Client: A phenylalanine near the target's N-terminus stands out at this site, with binder side chains gathered around it. The target is a bacterial alkylhydroperoxidase AhpD family core domain-containing protein, and the design is a 92-residue minibinder.

Target sequence: MARIEFNQLPKGLYEKVFAVEQYVESSGLDVRLLELMRYRVSQINHCLYCLDMHFKLAKKFGETDLRLYSVSGWEEAPYYSEKERAVLHFAEKLTQLNSTVVSDEDFERLSDYFTQEEVAHLTLAVAQINTWNRLMDAFRFEPGNFKAD

Starting binder: VAERLLRRSRRLIRRIERHRIPANEYLVDYGQQQVRDFIAEVRANAALLDSDSAAGRALAQRSFYKLLKLKQFYYPIAGSSGVPDDGDDDDQ

Consultant: The structures and every effect on binding discussed here come from computation, not experiment. Each variant is compared with the parent sequence, meaning the best design up to that point.

Client: Does L70D, in the binder's third helix, weaken the interaction with the target?

Consultant: Yes, it is predicted to weaken it greatly. The leucine rests against target F18, and with aspartate the binder can't be placed reliably. A charge is probably a poor partner for that aromatic ring.

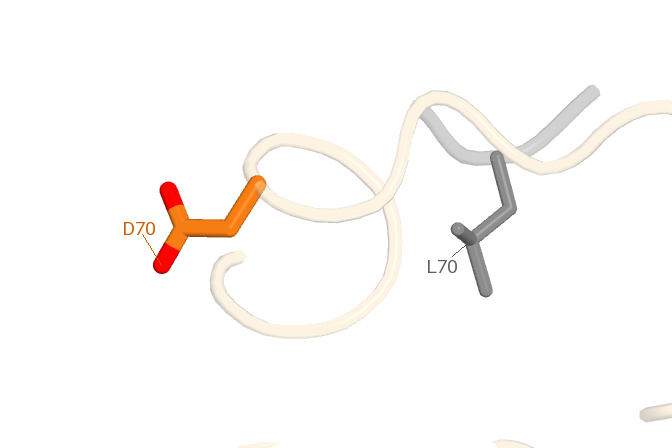
L70D, with the old binder laid onto the new pose, the old side chain gray and the new one orange; target residues, blue in close-ups, are too distant to appear here. In every panel, a dashed line is a polar contact in that particular model; some don't hold up in repeat predictions, and the text doesn't count them.

Client: Could K69E, next door, give the binder a tighter hold?

Consultant: No, the modelled hold is looser. The lysine forms a salt bridge with target E21, although it also lies near the positive R38. Glutamate loses that bridge and sits close to the target's E21 and E25, so repulsion likely adds to the cost.

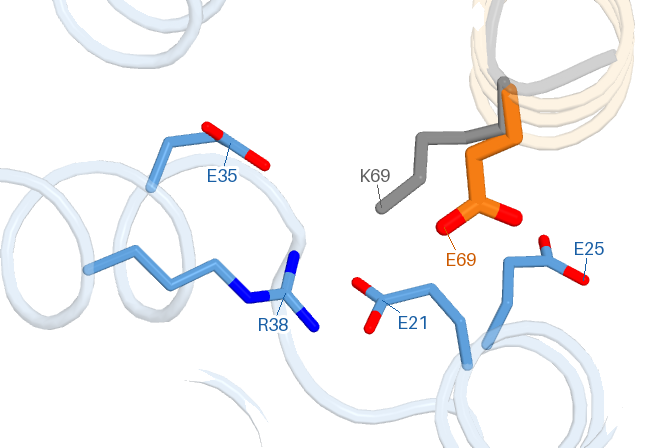
K69E with target residues E21, E25, E35 and R38.

Client: Relative to the parent sequence, would S80E raise or lower binding?

Consultant: Neither; predicted binding is about the same. This third-helix serine touches target F6 and N7, with a backbone hydrogen bond to N7. Glutamate still touches both and bonds to the backbone of F6, but it also approaches the target's negative E5. Gains and losses may cancel.

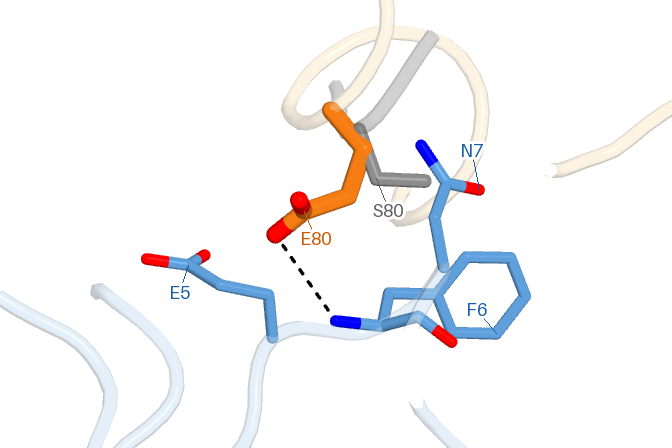
S80E with target residues E5, F6 and N7.

Client: Will D88G let the binder engage the target more strongly?

Consultant: No, about as strongly, by the prediction. The position lies in a loop near the binder's C-terminus, where neither aspartate nor glycine makes lasting contact with the target.

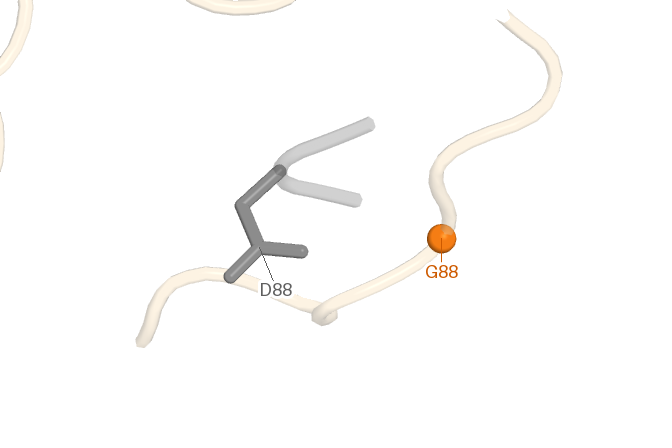
D88G, with the old binder laid onto the new pose and no target residue near enough to draw.

Client: Assume L70V is introduced. Is binding predicted to drop?

Consultant: No, it's predicted to stay level. The shorter valine only grazes target F18, and some contacts with target Y14 and F6 lapse elsewhere. Set beside the aspartate variant, this suggests that staying nonpolar matters more here than close packing.

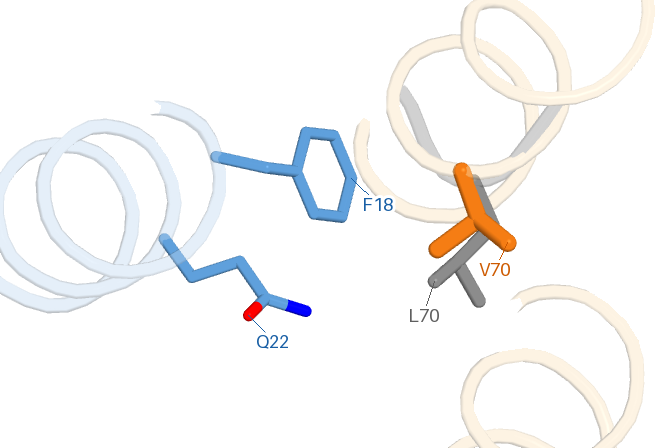
L70V with target residues F18 and Q22.

Client: Tell me whether F73D is favourable or unfavourable for binding.

Consultant: Strongly unfavourable, as computed. Binder F73, on the third helix, lies against target Y14 and F18. The aspartate variant yields no trustworthy arrangement of the complex, plausibly because it takes away hydrophobic packing and brings a charge to an aromatic patch.

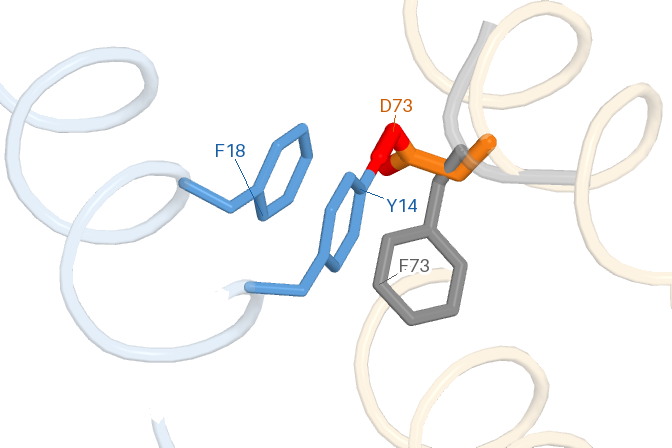
F73D with target residues Y14 and F18.

Client: Does R62F, earlier in that helix, weaken the interaction?

Consultant: No, the modelled interaction is essentially unaffected. Arginine only brushes target G28 and L29. Phenylalanine settles against target V31, and binder K69 gains a salt bridge to target E25, but the contacts don't explain why no benefit follows.

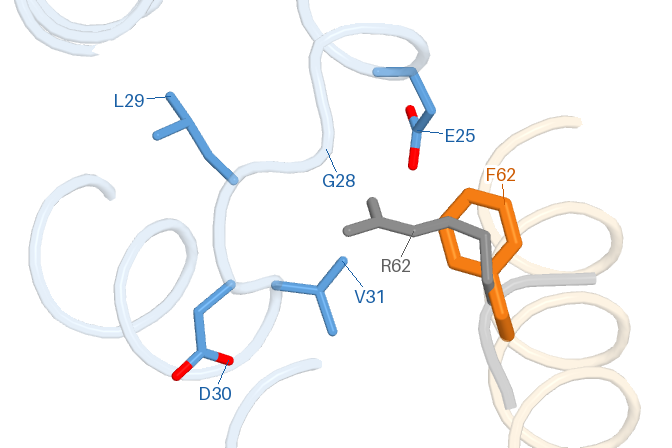
R62F with target residues E25, G28, L29, D30 and V31.

Client: Could F73Y give the binder a tighter hold?

Consultant: No, the predicted hold stays similar. Tyrosine meets target Y14 and F18 just as phenylalanine does. The ring seems to do the same job, with the hydroxyl adding little.

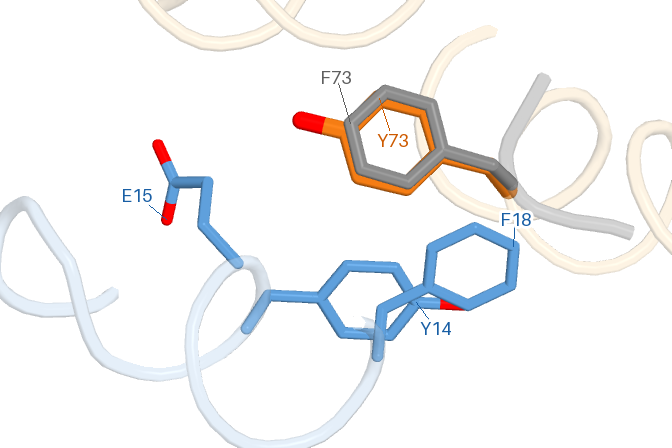
F73Y with target residues Y14, E15 and F18.

Client: Would Y65K be expected to raise or lower binding against the parent sequence?

Consultant: It's expected to lower it. This third-helix tyrosine lies against target E25, V31, E35 and F61, and hydrogen-bonds to E35 and R38. Lysine keeps only the V31 and F61 contacts. Elsewhere, binder Q61 leaves target F61 and binder Q72 loses its backbone bond to target Y14, though binder Y26 gains a bond to target E15. Despite the nearby acids, the site seems to prefer a ring with a polar tip to a flexible positive chain.

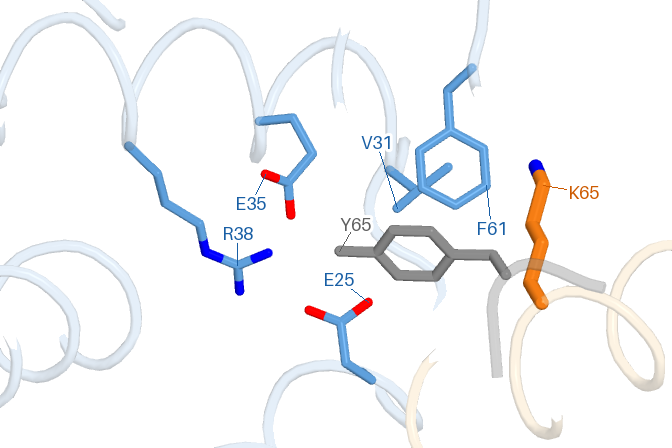
Y65K with target residues E25, V31, E35, R38 and F61.

Client: Will L68M, a helical turn along, make the binder engage more strongly?

Consultant: No, the computed strength is much the same. Leucine contacts target L57, K60, F61 and A148. Methionine exchanges K60 for D149 and keeps the rest, while binder P76 slips off target Y14. Either hydrophobic chain appears to fill the space adequately.

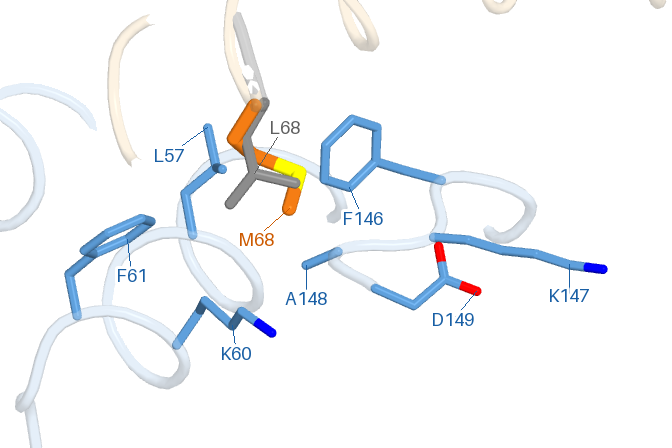
L68M with nearby target residues, including L57, K60, F61, A148 and D149.

Client: Suppose the mutation is Q72A. Is binding predicted to drop?

Consultant: No, it's predicted to rise, and this variant becomes the parent sequence. The third-helix glutamine touches target M53 and makes a backbone hydrogen bond to Y14. Alanine loses that bond, keeps M53 and adds target F146.

On the binder's second helix, L27 now reaches target Y14, while Y30 meets target F18 and bonds to the backbone of E15. Binder K69 and P76 lose packing against target E21 and Y14, respectively. A small nonpolar residue may fit better here and let the surrounding interface resettle.

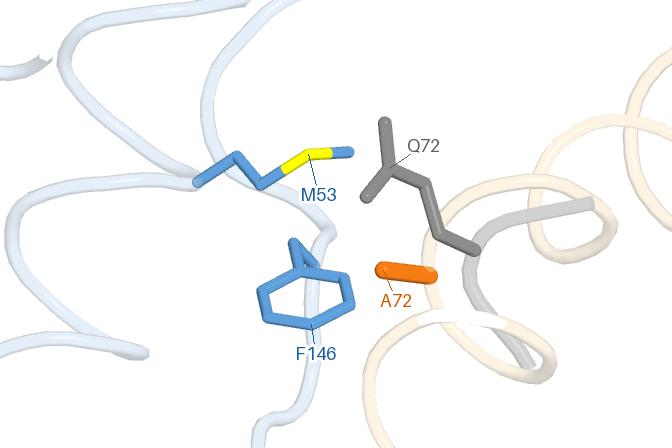
Q72A with target residues M53 and F146.

Client: On that parent, is F73L favourable or unfavourable?

Consultant: Neither; it looks neutral in the prediction. Here F73 contacts target Y14, F18, E21 and W132, with a backbone bond to Y14. Leucine retains only the packing against Y14 and F18. Among other shifts, binder K71 gains a salt bridge to target D149, and binder A72 loses target F146. Hydrophobic bulk apparently suffices at position 73, even without a ring.

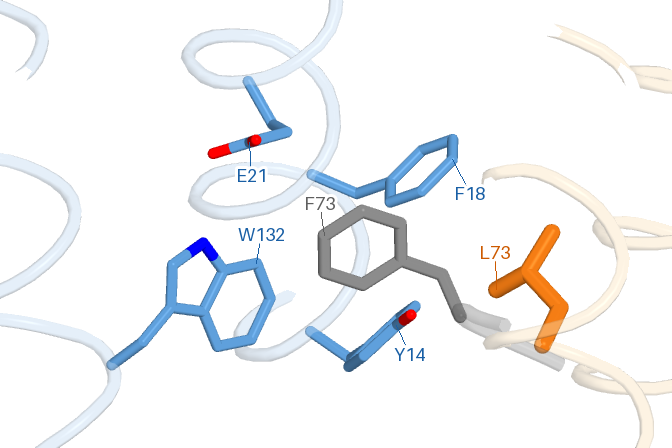
F73L with target residues Y14, F18, E21 and W132.

Client: Does R62L weaken the interaction?

Consultant: No, it is predicted to make little difference. Arginine has no consistent target contact in this parent, and leucine merely skims target E25 and V31, while some second-helix contacts rearrange. As with phenylalanine, a hydrophobic residue at this edge seems to offer nothing extra.

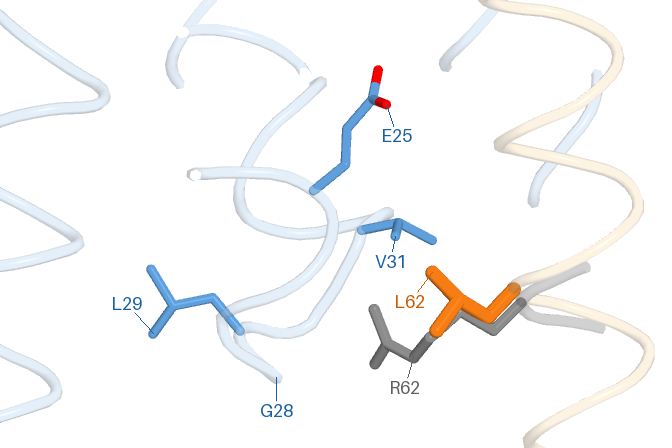
R62L with target residues E25, G28, L29 and V31.

Client: Could Y26H, in the second helix, tighten the hold?

Consultant: Yes, a tighter hold is predicted, so Y26H/Q72A becomes the parent sequence. Tyrosine lies against target K11 and E15 and bonds to the backbone of L9, whereas histidine keeps just K11. That local loss doesn't explain the gain, which may arise farther away: binder K71 forms a salt bridge with target D149, and binder K69 and Y75 meet target E21 and K147, respectively. Yet those contacts also appear in the neutral F73L variant, and binder L27 and F73 lose some here, so the cause is uncertain.

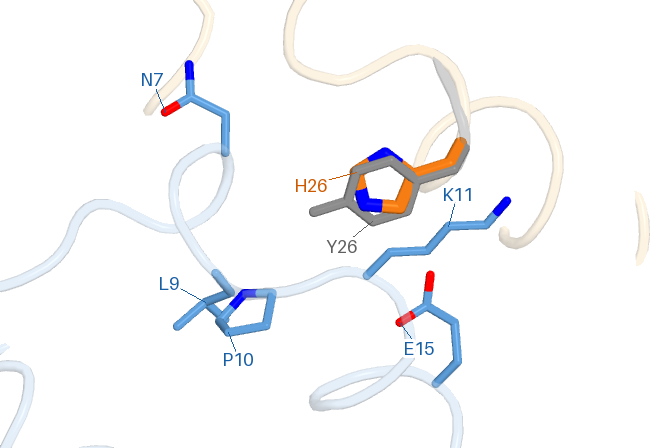
Y26H with target residues N7, L9, P10, K11 and E15.

Client: Relative to this parent, would P76L raise or lower binding?

Consultant: Raise it, according to the prediction, and the mutation is carried forward. Proline touches only target F6 in this parent, while leucine reaches F6, Y14, Y49 and F141. Binder F73 trades target F18 for F6, and binder L27 picks up target N7. Leucine probably fills an aromatic pocket that proline leaves partly empty. It also restores a backbone NH, which could steady the third helix.

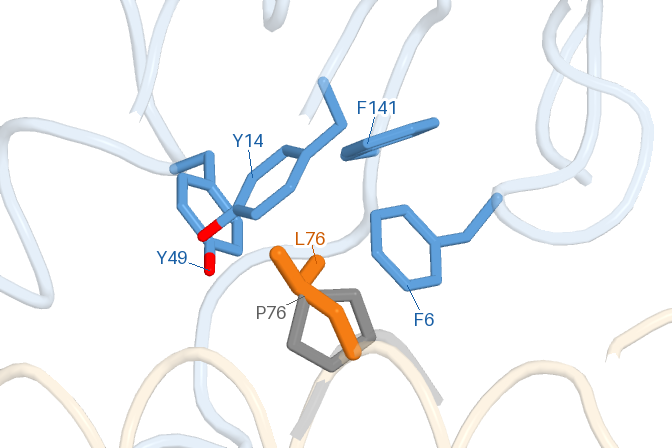
P76L with target residues F6, Y14, Y49 and F141.

Client: Will Q34R let the binder engage more strongly?

Consultant: No, about as strongly in the model, so the parent sequence stands. The second-helix glutamine hydrogen-bonds to target Q22, while arginine leans on target F18 instead. It looks like an even exchange.

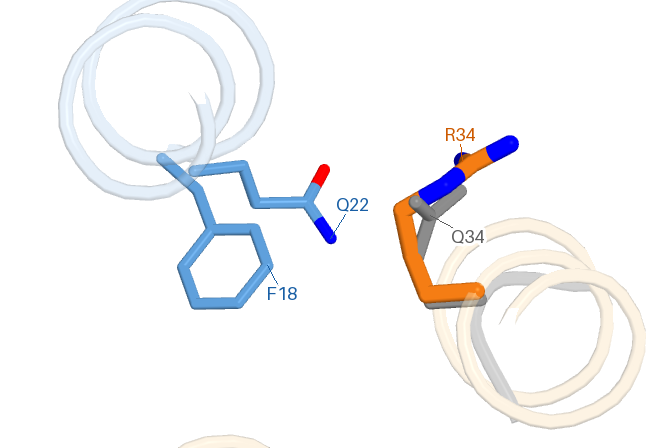
Q34R with target residues F18 and Q22.

Client: Which design ranks highest overall?

Consultant: Y26H/Q72A/P76L. It is predicted to bind far better than the starting design, and its interface is modelled with confidence.

Its sequence: VAERLLRRSRRLIRRIERHRIPANEHLVDYGQQQVRDFIAEVRANAALLDSDSAAGRALAQRSFYKLLKLKAFYYLIAGSSGVPDDGDDDDQ

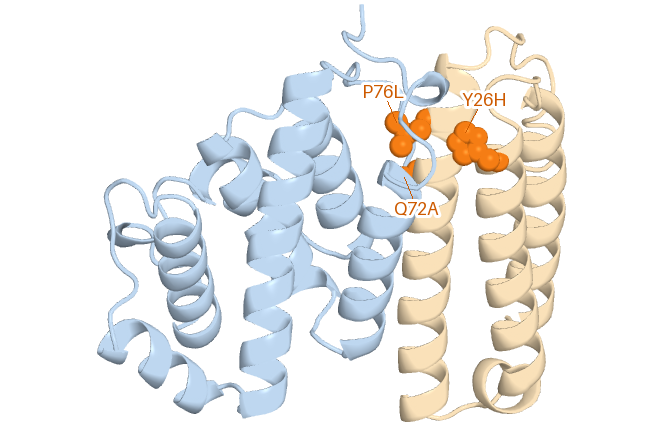
The final complex, with the target pale blue, the binder pale orange and the side chains of Y26H/Q72A/P76L as orange spheres.

Client: So what does this target want from a binder?

Consultant: The predictions favour a third helix that presents nonpolar side chains to the target's aromatic surface. That means leucine rather than proline at binder position 76, phenylalanine, tyrosine or leucine at 73, and leucine or valine at 70. They also favour a small alanine at 72, against target M53 and F146, and accept leucine or methionine at 68, against target L57 and F61.

For the polar part of the site, they favour binder Y65 bonding to target E35 and R38, and the positive binder K69 facing target E21 and E25. On the second helix, histidine is preferred to tyrosine at 26, for unclear reasons. The mutations at binder positions 34, 62, 80 and 88 make little predicted difference.

The predictions argue against glutamate at 69 and lysine at 65, and most strongly against aspartate at 70 or 73, where the binder faces the target's aromatic rings.